# Side-chain requirements of a minibinder against SecB

The binder covered a largely hydrophobic surface of the preprotein translocase subunit SecB from Micrococcales, where β-strands bearing aliphatic and aromatic side chains lay beside a helical stretch. The binder itself was a helical miniprotein of 66 residues.

Target sequence: MLPVVELTEIKVYEITGRRIDDPDAAVEPEQSLDVQARGSENWFETRVKLSVDTSEAQLLADVGAVFTFSEPLKVPQVAAGEFVEKVGVMAVYPFLREHIFTTAGRLGVAPPVLGLLRAGTFTIASDQQDSDR

Starting binder sequence: MAEAIRYALEEIRKGNPEAAFLFALGMAVVRFGMRMAESEEEREEYRRLGRELEEAYRAYMERLNN

Folding the sequences together gives this model.
């Protein structure tokens, strides 16, 4: 019997943007994606923070996808966490992209070109999966 | 969202031993995408991906029963 799994929530933790107020600052464009996973027997959350620094602005979106299960999983929790993390990142990314694009527009700066838009070209940072409680 | 479903689909097709879990996750994303879809075209795309997942999982189960 397959467990019932639902993607029950897309949580926005932070959306921020700040224009660069030093016009002489030389800032190389930089983007980073930080992935965190947490959960228990009946739920997991994949939380993804996208940080984008350009010469015009510092932009950030922090969003989580919450999956809930109708009954405890029969797979090892580490393996389940890895799969939810990967599925969750790909599910969250369109929301991150939209938030970054919208924030850039509110600041009156050019929307950044996100190097993580194409499938198979992004790197998932999952060094946090064996974290202490 | 479609990329998350395609990931699950690819892993099921490869014969990942956790295919049942991947199928459940993929279908959860399909249902969420259909709920949030802003057009019938987008909703139909999720429906199509859901059918692909069902077909892939059925094939996996047939191999498992052999």
């Amino acid at each position: 019997m397959l467990p019932v799994v639902e993607l029950t929530e897309i949580k926005v933790y932070e959306i921020t943007g700040r224009r660069i107020d030093d016009p002489d600052a030389a800032v190389e464009p930089e983007q980073s994606l930080d992935v965190q996973a947490r959960g228990s027997e009946n739920w997991f959350e994949t939380r993804v923070k996208l940080s984008v620094d350009t010469s015009e602005a510092q932009l950030l979106a922090d969003v989580g996808a919450v999956f809930t299960f109708s009954e405890p999983l029969k797979v090892p929790q580490v393996a389940a966490g890895e799969f939810v993390e990967k599925v969750g990142v790909m599910a969250v990314y369109p929301f991150l992209r939209e938030h970054i694009f919208t924030t850039a527009g509110r600041l009156g700066v050019a929307p950044p070109v996100l190097g993580l838009l194409r499938a198979g070209t992004f790197t998932i940072a999952s060094d946090q999966q064996d974290s202490d409680r | 969202m479609a990329e998350a479903i395609r990931y699950a689909l690819e892993e099921i097709r490869k014969g990942n031993p956790e295919a049942a879990f991947l199928f459940a996750l993929g279908m959860a994303v399909v249902r969420f995408g259909m709920r949030m879809a802003e057009s019938e075209e987008e909703r139909e795309e999720y429906r199509r991906l859901g059918r692909e997942l069902e077909e892939a999982y059925r094939a996996y189960m047939e191999r498992l029963n052999n």

In the starting design, the binder's first helix lay against target Lys86, Val87, Met90 and Ala91. Its second helix covered target Phe67, Phe69 and Phe83 and ran along the strand from Val5 to Ile10.

Every structure and every verdict on binding came from computation rather than measurement. Each mutant was compared with its parent, the best design up to that point, and all mutations were in the binder.

## 1. M1W and E18W

The double mutant M1W, E18W ranked far worse than the starting design. Both positions lay in binder loops, Met1 against target Ala91 and Glu18 against target Phe83. With two bulky indoles in their place, the binder could not be positioned reliably, and the blame could not be assigned to either one.

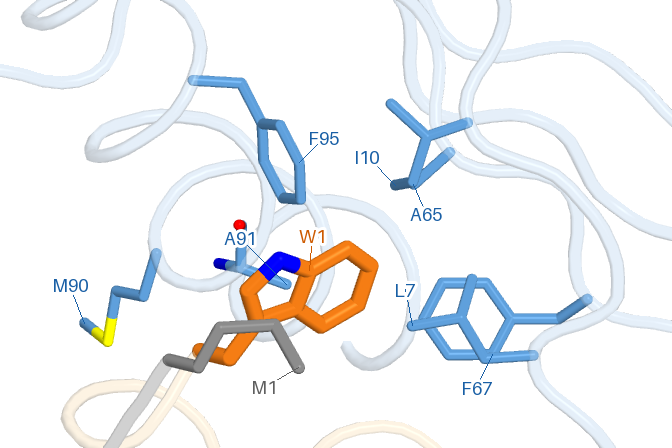
M1W laid onto the parent's pose, with the old side chain gray, the new one orange, and target residues including Met90, Ala91 and Phe95 blue. Dashes in these pictures mark polar contacts in a single prediction; only those that persist from model to model count as bonds in the text.

## 2. A28M

A28M came out far behind in the prediction. Binder Ala28, in the second helix, had rested against target Val5 and Glu6, whereas the mutant had no dependable binding geometry. A methyl group lets a helix approach a strand closely, and methionine probably needed more room than was available.

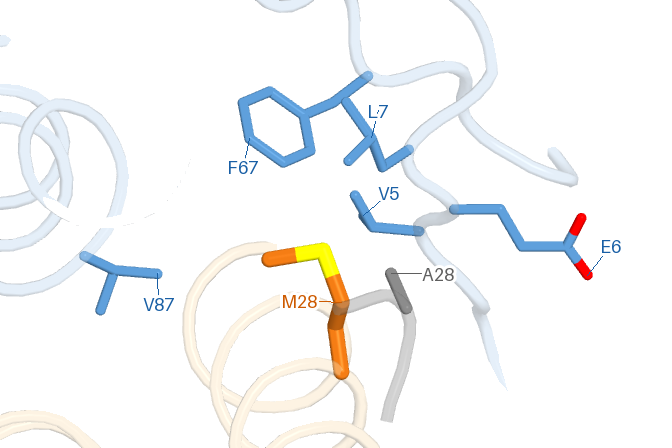
A28M beside target Val5, Glu6, Leu7 and Phe67.

## 3. E3V and R35L

Together, E3V and R35L scored far below the parent. Binder Glu3 had leaned on target Met90 from the first helix, and Arg35, in the second, had hydrogen-bonded to the backbone of target Leu7. No trustworthy complex emerged. A leucine side chain cannot make that bond, although the valine may also have contributed to the loss.

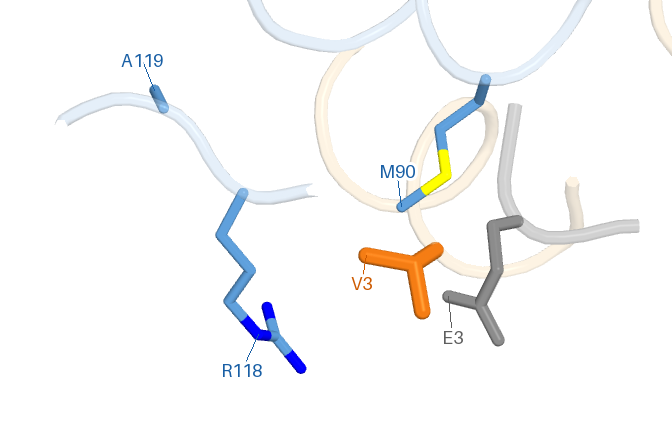
E3V with target Met90, Arg118 and Ala119.

## 4. M1V

M1V was predicted to weaken binding greatly. The binder's terminal methionine had touched target Ala91, and with valine the placement of the whole binder became uncertain. A short, branched side chain may have lacked methionine's reach and flexibility, but so modest a contact hardly explained so large an effect.

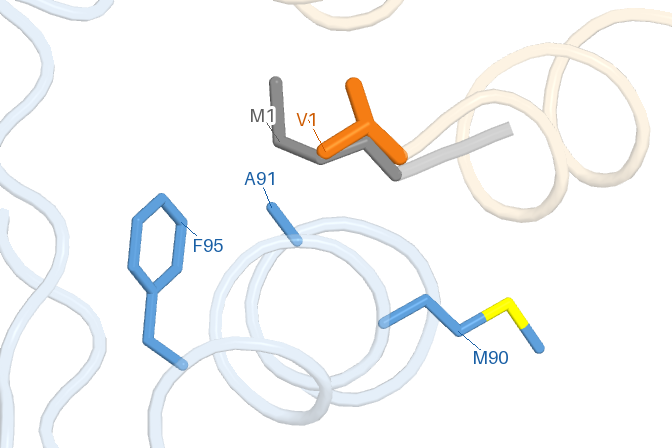
M1V near target Met90, Ala91 and Phe95.

## 5. L25F and V29I

The mutant carrying L25F and V29I ranked better and became the parent. In the second helix, binder Leu25 had contacted target Phe67, Phe83 and Val84, while Phe25 met target Val5, Phe44, Phe67, Phe69 and Val84. Binder Ile29 kept the valine's contact with target Phe67, which binder Ala28 now reached as well. A phenyl ring plausibly suited this cluster of aromatic side chains, although neither mutation was tested alone.

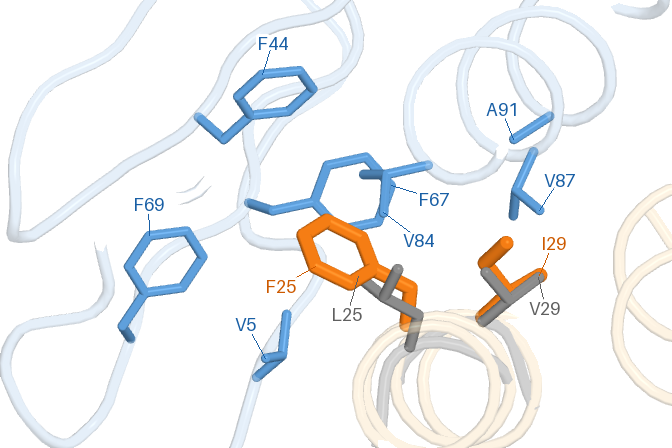
L25F and V29I among target Val5, Phe44, Phe67, Phe69 and Val84.

## 6. A2K and F25P

Combining A2K with F25P left the mutant far behind its parent in the prediction. Binder position 2, in the first helix, had no persistent target contact as either alanine or lysine. Pro25 only grazed target Val5, Phe67 and Val87, giving up the ring's broad packing. Proline also lacks the amide hydrogen needed within a helix, which made it the likelier cause.

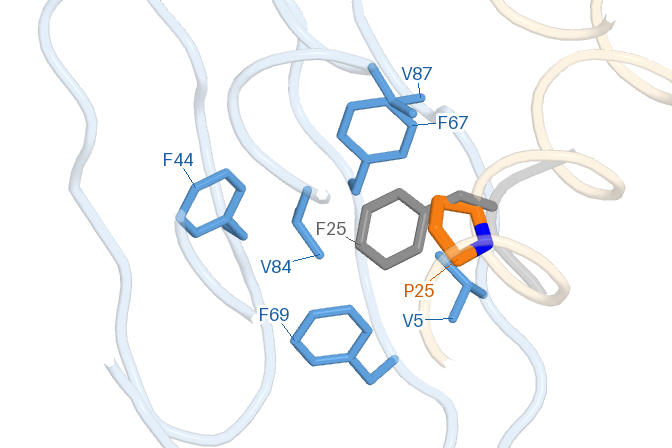
F25P with target Val5, Phe44, Phe67, Phe69 and Val87.

## 7. A4Y and A24V

A4Y with A24V scored below the parent. In the first helix, binder Ala4 had sat against target Val87, Met90 and Ala91, and tyrosine exchanged Ala91 for Lys86. In the second, binder Val24 retained target Val5 and added Leu2. Meanwhile, binder Phe25 lost target Phe44 and binder Ile29 lost target Phe67, suggesting that bulk at one or both sites disturbed the central packing.

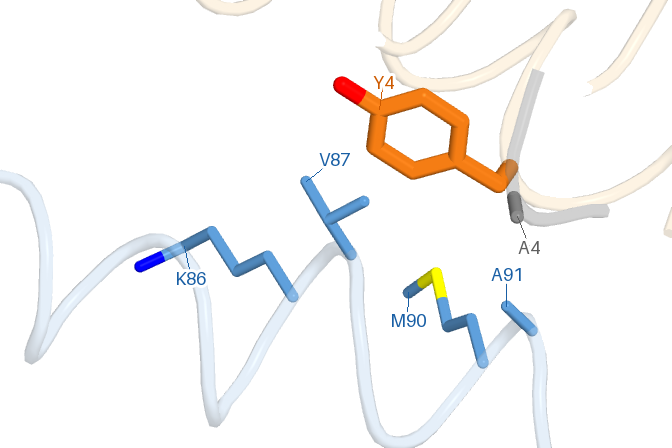
A4Y against target Lys86, Val87, Met90 and Ala91.

## 8. A4M

On its own, A4M ranked far worse. Alanine had fitted against target Val87, Met90 and Ala91, but methionine yielded no credible docked arrangement. Since both residues are nonpolar, size was the more probable difficulty where these two helices met.

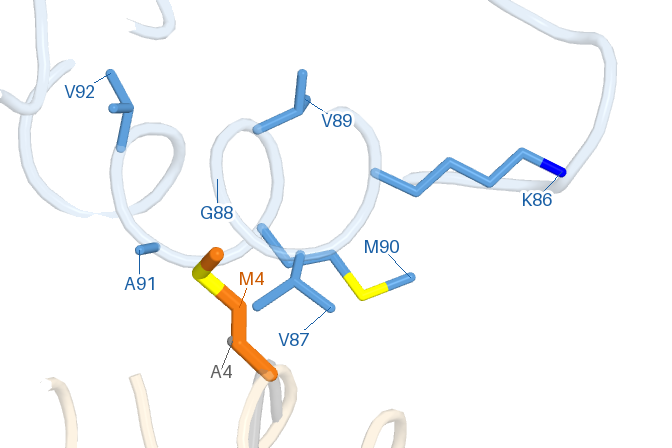
A4M laid onto the parent's pose, alongside target residues Lys86 to Val92.

## 9. F25K

A large loss of binding strength was predicted for F25K. Binder Phe25 had been surrounded by target Val5, Phe44, Phe67, Phe69 and Val84, and the lysine mutant could not be placed with confidence. That pocket presumably offered nothing to repay the cost of stripping water from a charged amine.

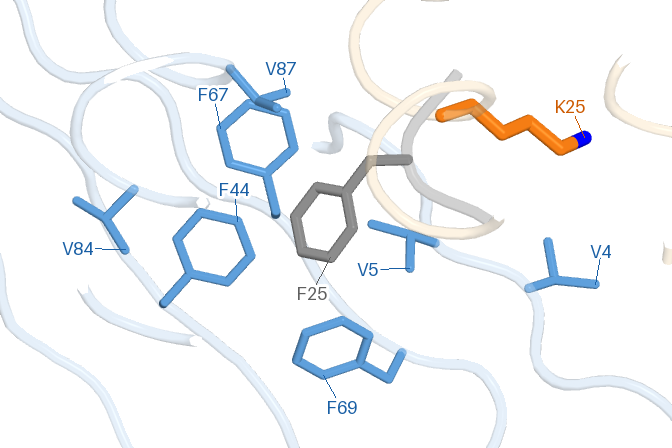
F25K among target Val5, Phe44, Phe67, Phe69 and Val84.

## 10. F25W

F25W scored far below the parent. The indole still packed widely, adding target Leu73 and Phe83, but it no longer touched Phe44. In the first helix, binder Ala4 lost target Ala91 and binder Tyr7 lost target Met90. The larger ring appeared to fit only by shifting the binder, so aromatic character alone was not enough.

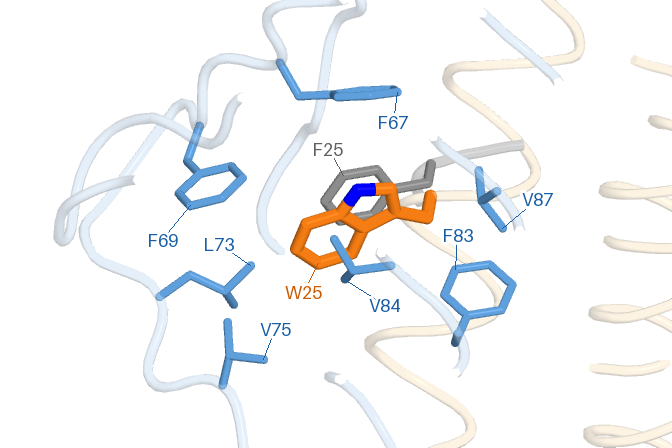
F25W with target Phe67, Phe69, Leu73, Phe83 and Val84.

## 11. F25L and F32T

The pair F25L and F32T came out far behind in the prediction. One mutation restored the original leucine in the aromatic pocket, and the other replaced a second-helix ring lying on target Leu7 and Ile10 with a small polar group. No reliable complex was obtained. Because the starting design had docked with Leu25, suspicion fell on Thr32, but its effect was not isolated.

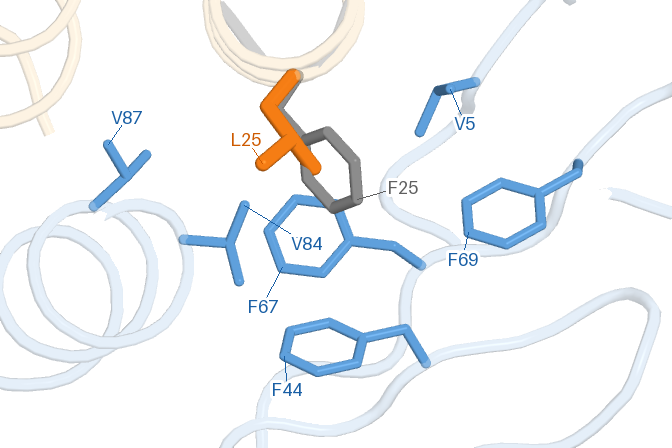
F25L beside target Val5, Phe44, Phe67 and Phe69.

## 12. R31K

R31K ranked about level with the parent and was not retained. From the second helix, binder Arg31 had formed a hydrogen bond to the backbone of target Val5 and a salt bridge with target Glu6. Lysine kept the charge but made no lasting contact. These polar interactions apparently added little, perhaps because water competed for the same groups.

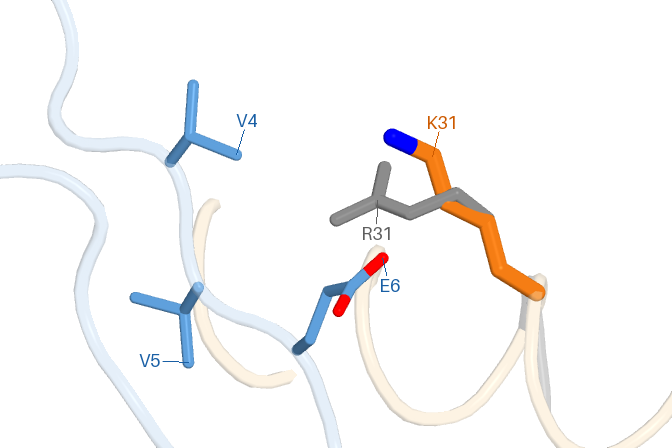
R31K next to target Val4, Val5 and Glu6.

## 13. Y7W and A24F

Y7W and A24F together were predicted to weaken binding severely. Binder Tyr7, in the first helix, had spanned target Phe83, Lys86, Val87 and Met90, whereas tryptophan kept only Lys86 and Val87. Binder Phe24 touched target Val5, as alanine had. Binder Ala4 also lost target Ala91, and binder Phe23 and Tyr57 lost target Leu2. Either enlarged side chain could have pushed the surfaces apart.

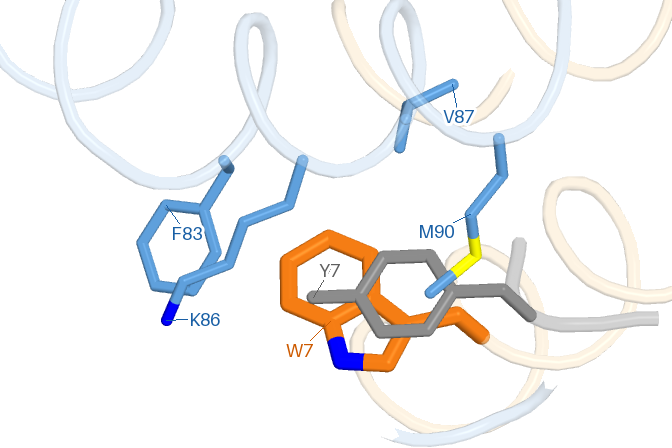
Y7W against target Phe83, Lys86, Val87 and Met90.

## 14. A20L

A20L left the prediction essentially unchanged, and the parent was kept. Binder Ala20, early in the second helix, had only brushed target Leu2, while leucine packed against it. That target residue lay in a loop near the chain terminus, where added hydrophobic contact may have been worth little.

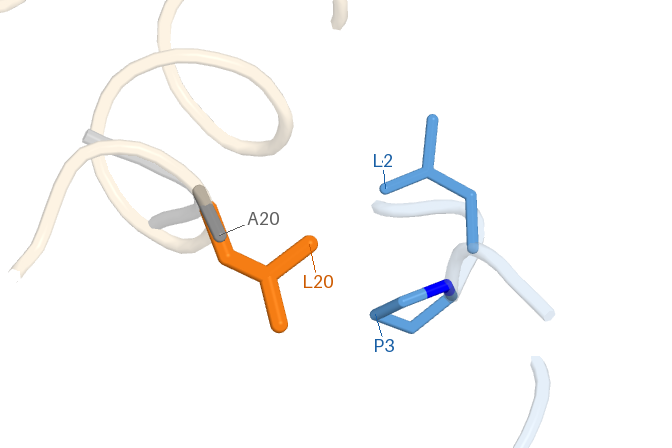
A20L near target Leu2 and Pro3.

## 15. A20V

With A20V, the mutant scored about the same as the parent and was set aside. Valine also turned alanine's glancing contact with target Leu2 into fuller packing. Two differently shaped side chains thus suggested that this position tolerated extra bulk without benefiting from it.

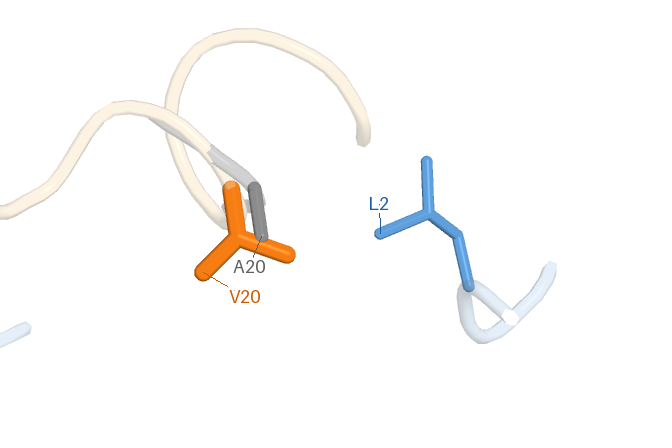
A20V beside target Leu2.

## 16. E18Y

E18Y was predicted to strengthen binding and was carried forward. In the parent, the binder's loop residue Glu18 had touched target Val78, and tyrosine extended this to Ala79 and Glu82. The ring probably helped by covering more of the target helix, and perhaps by removing a negative charge near target Glu82. Among other shifts, binder Glu11 gained target Lys86, while binder Tyr7 lost target Val87.

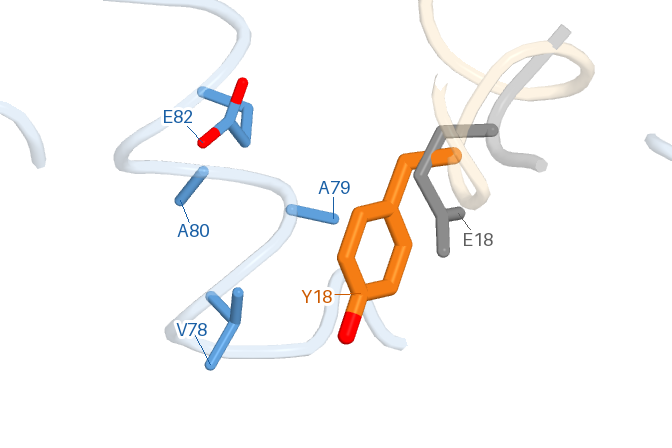
E18Y with target Val78, Ala79, Ala80 and Glu82.

## 17. L22I

L22I came out ahead in the prediction and became the parent. Binder Leu22, in the second helix, had rested on target Phe83, yet isoleucine merely skimmed target Val87. Binder Ala8 gained contact with Val87, while binder Glu3, Ala20 and Phe21 lost target Met90, Leu2 and Leu73, respectively. The β-branched side chain may have changed how the helices settled, but the contacts did not explain the gain.

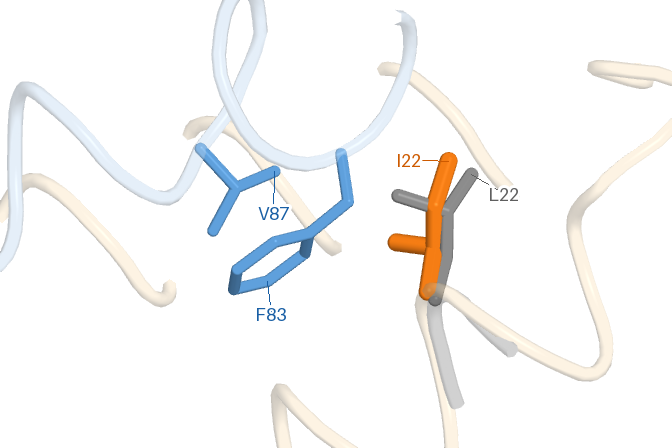
L22I near target Phe83 and Val87.

## 18. F25P

As a single mutation, F25P ranked far worse. Binder Phe25 had by now engaged target Val5, Phe44, Phe67, Phe69 and Phe83, of which proline retained only Phe67. Binder Met1, Ala4 and Ala8 also lost contacts, despite gains at Tyr7 and Asn16. Proline was therefore damaging without A2K, probably because it both emptied the pocket and strained the helix.

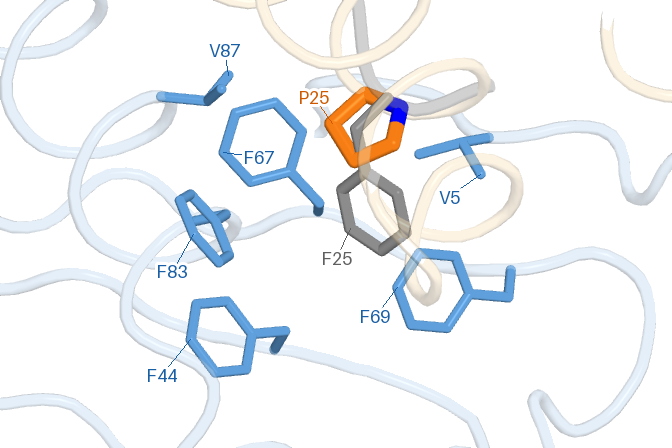
F25P among target Val5, Phe44, Phe67, Phe69 and Phe83.

## 19. A4L

The A4L mutant scored far below the parent. Binder Ala4 had contacted target Met90 and Ala91, whereas leucine met Val87 and Met90. Binder Met1 lost target Ala91 and Phe95, and binder Tyr7 exchanged target Met90 for Phe83. In keeping with the tyrosine and methionine mutants, a larger residue here seemed to prevent the first helix from seating closely.

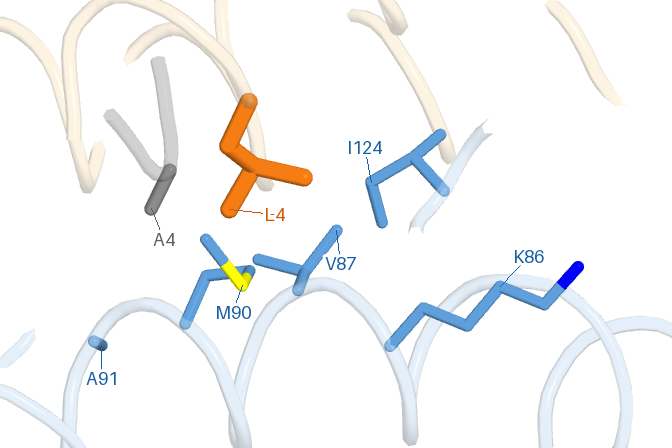
A4L against target Lys86, Val87, Met90 and Ala91.

## The final design and the preferences of the target

The best design was mutant 17, which carried E18Y, L22I, L25F and V29I. It ranked far better than the starting design, and its interface was predicted with confidence.

Final binder sequence: MAEAIRYALEEIRKGNPYAAFIFAFGMAIVRFGMRMAESEEEREEYRRLGRELEEAYRAYMERLNN

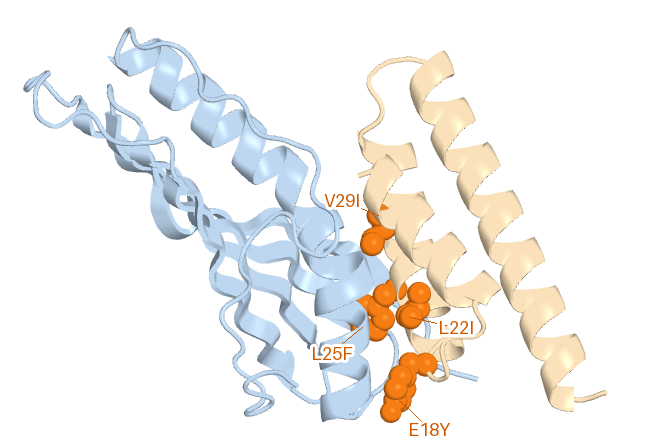
The whole final complex, with the target pale blue, the binder pale orange, and the side chains that differ from the start as orange spheres.

The predictions favored a hydrophobic interface centered on phenylalanine at binder position 25, facing target Val5, Phe44, Phe67, Phe69 and Phe83. It arrived together with Ile29, which also touched target Phe67, so the two shared the credit. Tyrosine at binder position 18, over target Val78, Ala79 and Glu82, and isoleucine at position 22 each improved the ranking as single mutations.

Around this center, the predictions favored alanine at binder positions 4 and 28, where the helices approached the target closely, and a flexible methionine at position 1, which finally reached target Leu7, Ala91 and Phe95. Binder Tyr7, Phe32 and Arg35 seemed worth keeping, the rings for packing and the arginine for its bonds to target Glu6 and Leu7, although each was altered only in a double mutant. Binder Phe21 added further packing, Glu11 a salt bridge to target Lys86, and Asn16 a hydrogen bond to target Glu82, but none was tested. Binder position 20 accepted leucine or valine, and position 31 accepted lysine, with little predicted effect.

The changes to avoid, by these predictions, were lysine, proline or tryptophan at binder position 25, added bulk at positions 4 and 28, and valine at position 1. The modelled surface favored nonpolar side chains whose size and shape matched the space available to them.